# Reviewing nanobody substitutions against a Cytophagales response regulator

A lysine at the start of a helix, just past a short proline-containing loop, was the landmark of the site on this target, a response regulator from Cytophagales. Beside it, a second helix offered a largely hydrophobic face. Nothing was measured in a lab: every structure and effect described here was computed.

Target sequence, possibly one domain of the protein: MDKKSVLVVDDERDICMILSAMLEKKGFDVSVAYSHETAEKIIDEIKNKSIAFIDINLPDGDGYSLATRLKKKSNDAIVYLISARETPEDSDLKQSMADGFISKPFSKKEIFEAINNEEL

Starting nanobody: QVQLQESGGGLVQAGGSLRLSCAASGQTDSLAQTGWFRQAPGKEREFVALIIDIFDITYYADSVQGRFTISRDNAETTVYLQMNSLKPEDTAVYYCAAGDRLTLFDPYGYDYWGQGTQVTVSS

Predicted complex (target, then binder):
Amino acid sequence: MDKKSVLVVDDERDICMILSAMLEKKGFDVSVAYSHETAEKIIDEIKNKSIAFIDINLPDGDGYSLATRLKKKSNDAIVYLISARETPEDSDLKQSMADGFISKPFSKKEIFEAINNEEL
Amino acid sequence: QVQLQESGGGLVQAGGSLRLSCAASGQTDSLAQTGWFRQAPGKEREFVALIIDIFDITYYADSVQGRFTISRDNAETTVYLQMNSLKPEDTAVYYCAAGDRLTLFDPYGYDYWGQGTQVTVSS
Repeated sequence: MDKKSVLVVDDERDICMILSAMLEKKGFDVSVAYSHETAEKIIDEIKNKSIAFIDINLPDGDGYSLATRLKKKSNDAIVYLISARETPEDSDLKQSMADGFISKPFSKKEIFEAINNEEL
Repeated sequence: QVQLQESGGGLVQAGGSLRLSCAASGQTDSLAQTGWFRQAPGKEREFVALIIDIFDITYYADSVQGRFTISRDNAETTVYLQMNSLKPEDTAVYYCAAGDRLTLFDPYGYDYWGQGTQVTVSS
């Protein structure tokens, strides 16, 4: 079975619901975590190539560490960090191993381009 | 560039119904959200309802939940607000708004606005 899975990590339920709907429409199997702790458990159980959208600011940790954790678990995973705050410094982004960054509020185009760019 | 045109406002007695329409024209392909805001005299503009382009996900202000329904036509160029069980406190100018980004309830995040249509609910 060709499984394309996506992880969405954000403590804002509306953001998770909207992203899940977008990604499910594109045929992805979507997992959602509302916290750093839950996201860690999902990441540790990942077996397939995956895409992740991870909010940098979580109530119990930061998204940079989750990006690193996922990349160490699956080197070919694709990770986009999301934030409503200032754009990450290049050094923070590089150190996390994330593939890119998306500012909140985001558009449909930004999400779909993130998915499409990683399939080229 | 998107232009929005509201219609359907008017005077109605409490308990009555009105249906507002918002026709969108121009470069509408980029729109992610369309919604309705209202402003009563001397008050701040407040969120009423919105519809998200994907799966027609909808959100409502608590004050209108269960009475108002937002919907989109099959061509997805017109958004409707069906307002039932209207109350005098629903009296306001109703504005259609749309944006390219998912800001949801924040009126400052909507890029395009209609001219407004008056709804007056008499007691």

Numbering ran sequentially along each chain, not by an antibody scheme. In the starting model, the target lysine, K108, formed a hydrogen bond with the backbone of binder L31 in CDR1 and a salt bridge with D53 in CDR2. Other CDR2 residues covered the target helix from D14 to K25, while CDR3 lay along the target loop at P105 and F106. Each mutant was made from the working design, the best one up to that point, and compared with it.

## I52Y

The CDR2 substitution I52Y was expected to hurt. Binder I52 had rested against target I18, a pairing of two compact hydrophobic side chains. A tyrosine ring may have been too large for that space, although the mutant gave no reliable pose in which to check this.

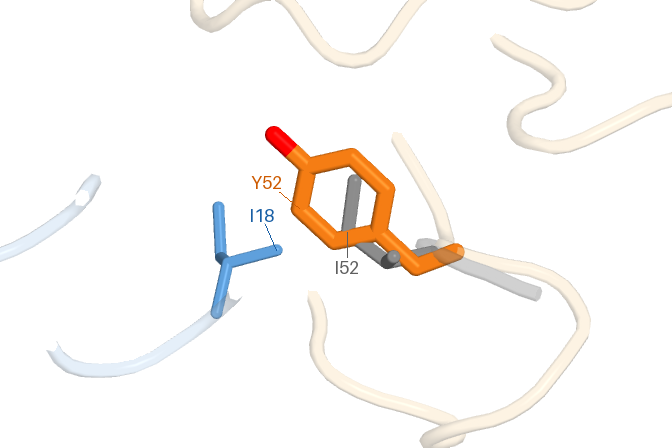
I52Y beside target I18, with the old side chain in gray, the new one in orange and the target in blue. Throughout, dashed lines are the polar contacts of just the one model drawn; some don't hold up in repeat predictions, and the text doesn't count them.

## D53F

Placing phenylalanine in CDR2 with D53F was also predicted to hurt. The aspartate had formed a salt bridge with target K108, which an uncharged ring could not do. The mutant could not be placed with confidence, and this result alone did not separate lost charge from added bulk.

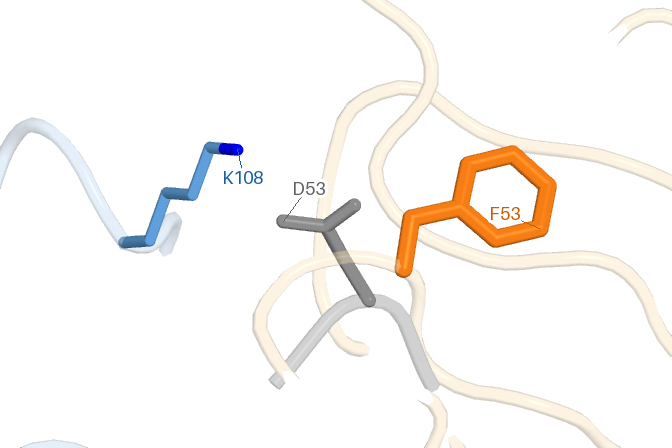
D53F shown with target K108.

## D53Y

D53Y was likewise expected to hurt. Tyrosine offered a hydroxyl that could in principle accept a hydrogen bond from target K108, but it was still a large neutral ring replacing a small acid. No dependable complex emerged, and the binder kept D53.

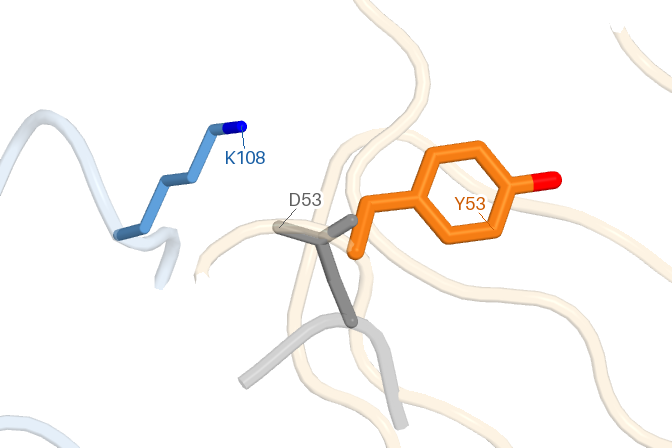
D53Y next to target K108.

## L102M

In CDR3, the prediction for L102M was that it would hurt. Binder L102 had lain against target F106, and their backbones had shared a hydrogen bond. Methionine is hydrophobic too, but unbranched and more flexible, so it may have supported that pairing less firmly. The mutant's position on the target remained uncertain.

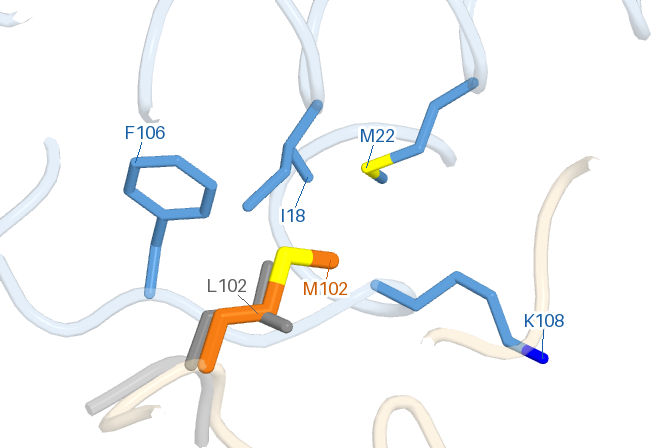
L102M among target I18, M22, F106 and K108.

## D100E

Lengthening a CDR3 acid with D100E was expected to make little difference. Binder D100 had only grazed target S107, and the glutamate brushed S107 and K108 just as lightly. The extra reach apparently bought no useful charge pairing, so the substitution was not kept.

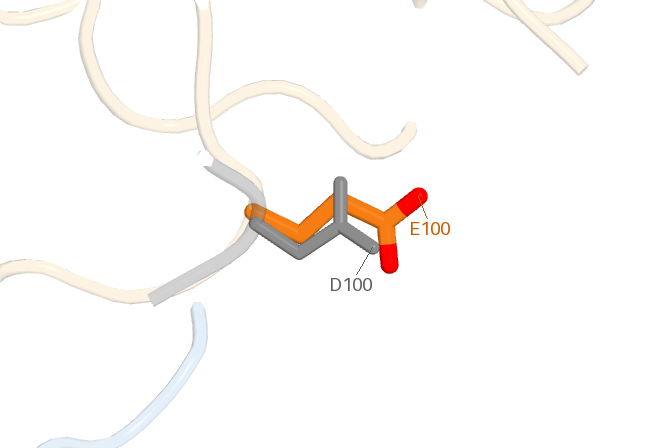
D100E, with no target residue near enough to be drawn.

## L104N

L104N, also in CDR3, was expected to hurt. The leucine had covered target D14 and I18 on the helix. Asparagine is similar in shape but polar, and probably made a poor partner for I18, though the mutant's own contacts could not be established.

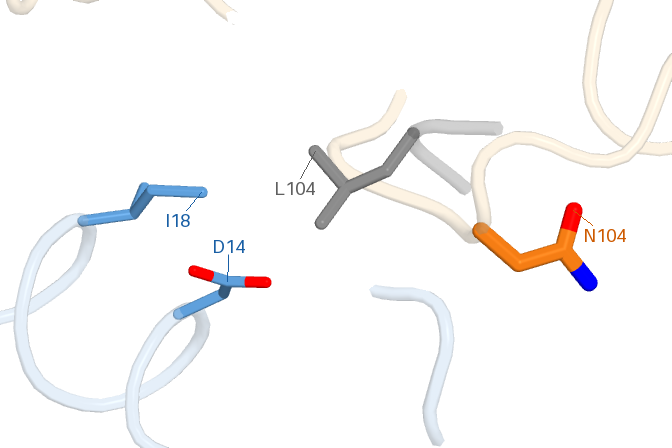
L104N laid onto the earlier design's pose, with target D14 and I18.

## R101S

Shortening the CDR3 arginine with R101S was predicted to hurt. Binder R101 had done several jobs: it hydrogen-bonded to the backbone of target P105, lay against P105 and F106, and formed a salt bridge with E110. Serine had neither the length nor the charge to reproduce these, a likely reason why no convincing pose was found.

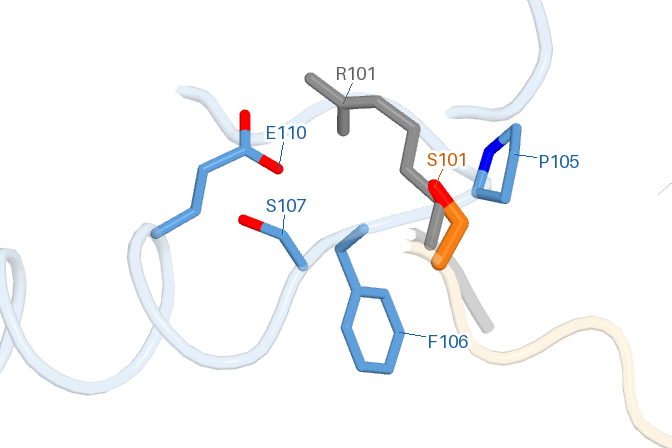
R101S with target P105, F106, S107 and E110.

## I52L

The CDR2 substitution I52L was expected to hurt. Leucine preserved the size and hydrophobicity of the residue facing target I18 but moved its branch point one carbon outward. The complex became uncertain, which suggested that shape mattered here as well as volume.

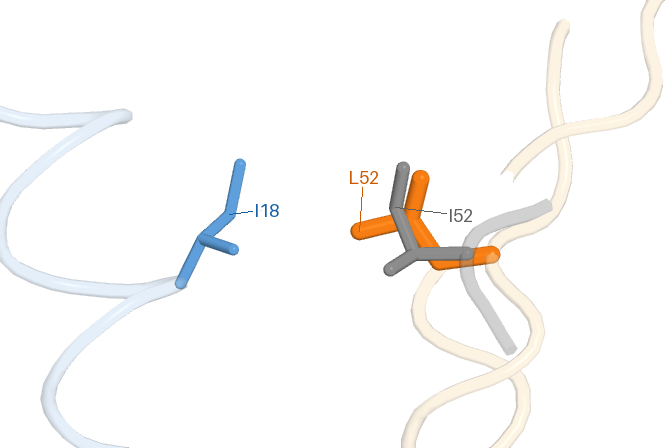
I52L beside target I18.

## Y59R

At the end of CDR2, Y59R was predicted to hurt. The tyrosine had rested on target D14 and M17. Arginine might have paired with the acidic D14, but there was no trustworthy pose to show it doing so. Losing the flat ring may have cost more than a positive charge could return.

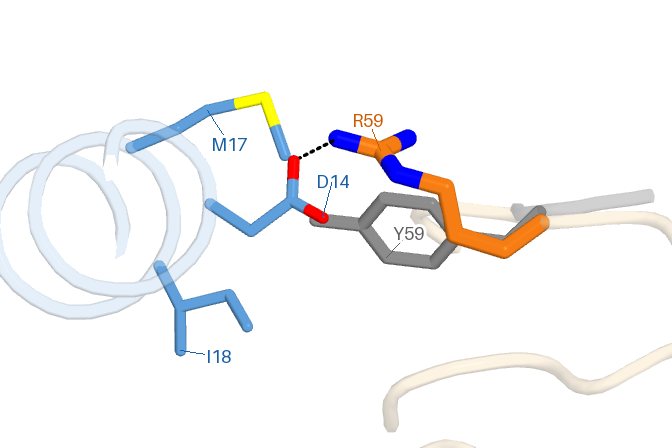
Y59R with target D14, M17 and I18.

## R101T

With R101T, the change was again expected to hurt. Threonine has one more methyl group than serine, yet it was still too short to span the target's P105 backbone and E110 as arginine had. Neither mutant settled into a reliable pose, pointing to a need for reach, positive charge or both.

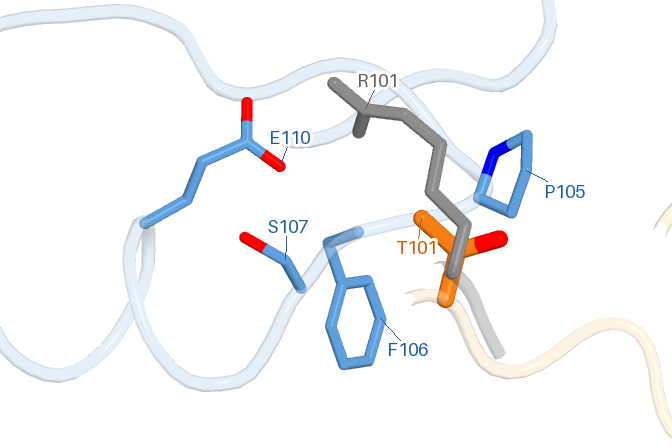
R101T alongside target P105, F106, S107 and E110.

## F55W

Enlarging a CDR2 ring through F55W was expected to hurt. Binder F55 had sat against target A21 and K25, toward the end of the helix. The wider indole may have been hard to fit against that surface, although the pose was too doubtful to identify a clash.

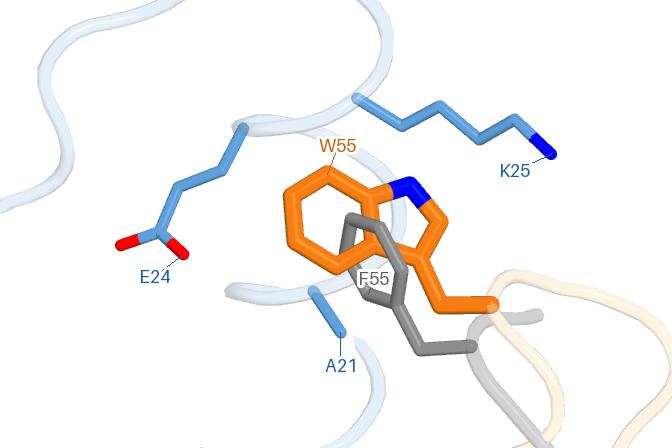
F55W near target A21, E24 and K25.

## D53G

D53G was expected neither to help nor to hurt. Glycine made no consistent contact, so the salt bridge to target K108 disappeared, and neighbouring binder I54 also lost its packing against that lysine. The salt bridge therefore seemed dispensable, making bulk the likelier problem with phenylalanine and tyrosine here. The starting sequence remained the working design.

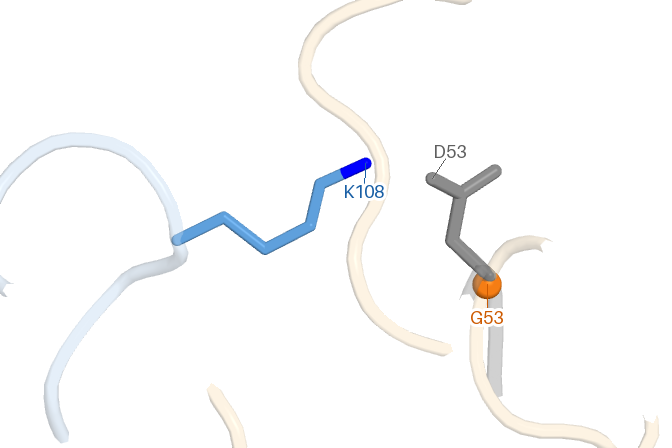
D53G shown with target K108.

## F55V

Replacing a CDR2 ring through F55V was expected to help greatly, and this mutant became the working design. Where phenylalanine had met target A21 and K25, valine met A21 and M22, exchanging a lysine neighbour for a hydrophobic one.

Elsewhere, the backbone of binder D29 gained a hydrogen bond to target K108, and binder R101 came against target S107. Together with the tryptophan result, this suggested that a smaller side chain at position 55 let the whole nanobody seat better.

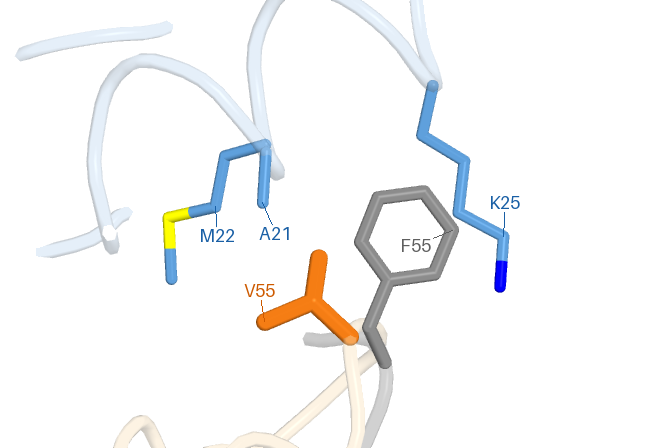
F55V with target A21, M22 and K25.

## T103V

In CDR3, T103V was predicted to leave matters much as they were. Threonine and valine have nearly the same shape, and each rested on target P105. The hydroxyl thus appeared to contribute little either way, and the working design kept T103.

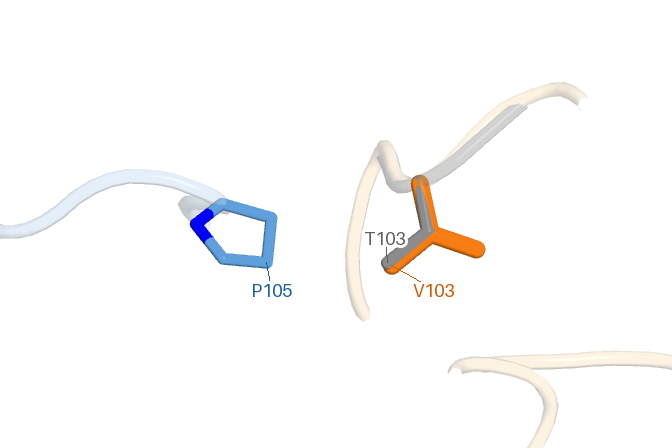
T103V beside target P105.

## I52L in the V55 background

Repeated with V55 in place, I52L was still expected to hurt. This time the contacts could be read: leucine touched target I18, just as isoleucine had. The losses fell on other binder residues, as I54 parted from target K25, V55 from M22 and Y59 from I18. The β-branched isoleucine may therefore have helped position the rest of CDR2, and it was retained.

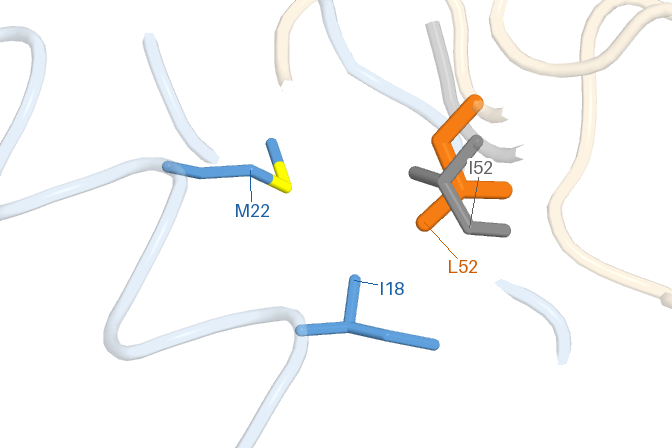
I52L with target I18 and M22.

## A32D

Adding an acid to CDR1 with A32D was expected to help. Alanine had only skimmed target K108, whereas aspartate fitted against S107 and K108 and hydrogen-bonded to the K108 backbone. Backbone NH groups at the start of a helix often lack partners, and a short carboxylate suits them well, which may explain the gain. Binder R101 lost its contact with target S107, and D32 was carried forward alongside V55.

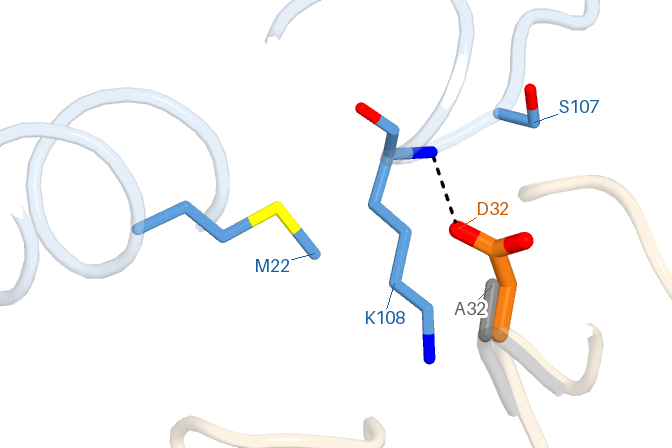
A32D with target M22, S107 and K108.

## L102F

The CDR3 substitution L102F was expected to help, and it joined the working design. In this background, leucine had touched target I18 and F106. Phenylalanine kept both contacts and the backbone hydrogen bond with F106, while extending to target M22, S107 and K108.

Binder D32 also gained a salt bridge with target K108, and binder L104 made contact with target D14, as it had at the start. Binder I54 gave up packing against target K25 and gained it against M22. A rigid, broad ring plausibly filled the space between helix and loop better than leucine or flexible methionine, although methionine had been tried only in the starting background.

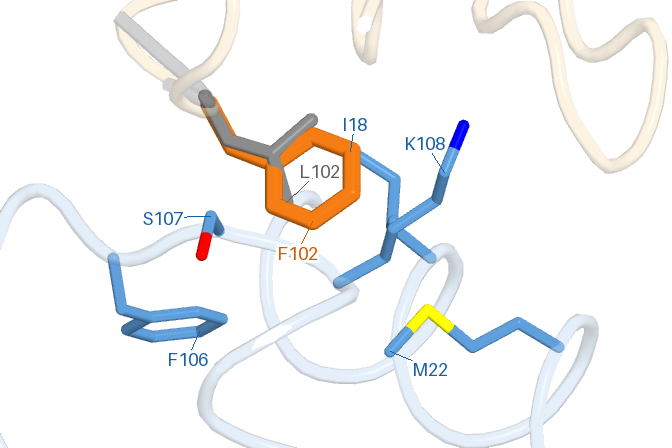
L102F among target I18, M22, F106, S107 and K108.

## F55V, A32D and L102F together

The best design overall carried F55V, A32D and L102F. Together they were expected to help greatly relative to the starting nanobody, and the interface was predicted with confidence.

Final sequence: QVQLQESGGGLVQAGGSLRLSCAASGQTDSLDQTGWFRQAPGKEREFVALIIDIVDITYYADSVQGRFTISRDNAETTVYLQMNSLKPEDTAVYYCAAGDRFTLFDPYGYDYWGQGTQVTVSS

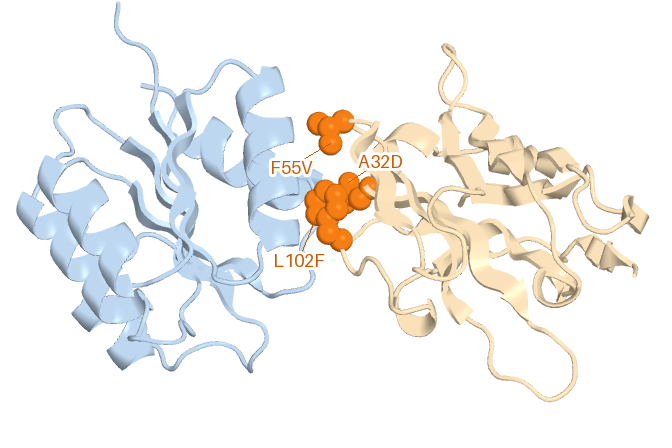
The whole final complex, with the target in pale blue, the binder in pale orange and the side chains that differ from the start as orange spheres.

## What the predictions favored

Around target K108, the predictions favored a polar grip from CDR1: backbone hydrogen bonds from binder D29 and L31, plus an aspartate at position 32 that engaged both the lysine's backbone and its charge. Placement seemed to count for more than charge alone, since removing the binder's D53 side chain or lengthening D100 changed little.

Along the target helix bearing M17, I18, A21 and M22, they favored compact hydrophobic side chains, particularly isoleucine at binder position 52 and valine at 55. Binder Y59 and L104 covered the end near target D14, with Y59 hydrogen-bonding to it in the final model. Binder I54 and I57 also contributed packing but were never varied.

At the target loop, the preferred partners were a long, positive arginine at binder position 101, reaching target P105 and E110, and a phenylalanine at 102 that bridged loop and helix while preserving the backbone pairing with target F106. Binder position 103 accepted threonine or valine. The binder changes to avoid, on these predictions, were large rings at 52, 53 and 55, leucine at 52, arginine at 59, short polar residues at 101, methionine at 102 and asparagine at 104.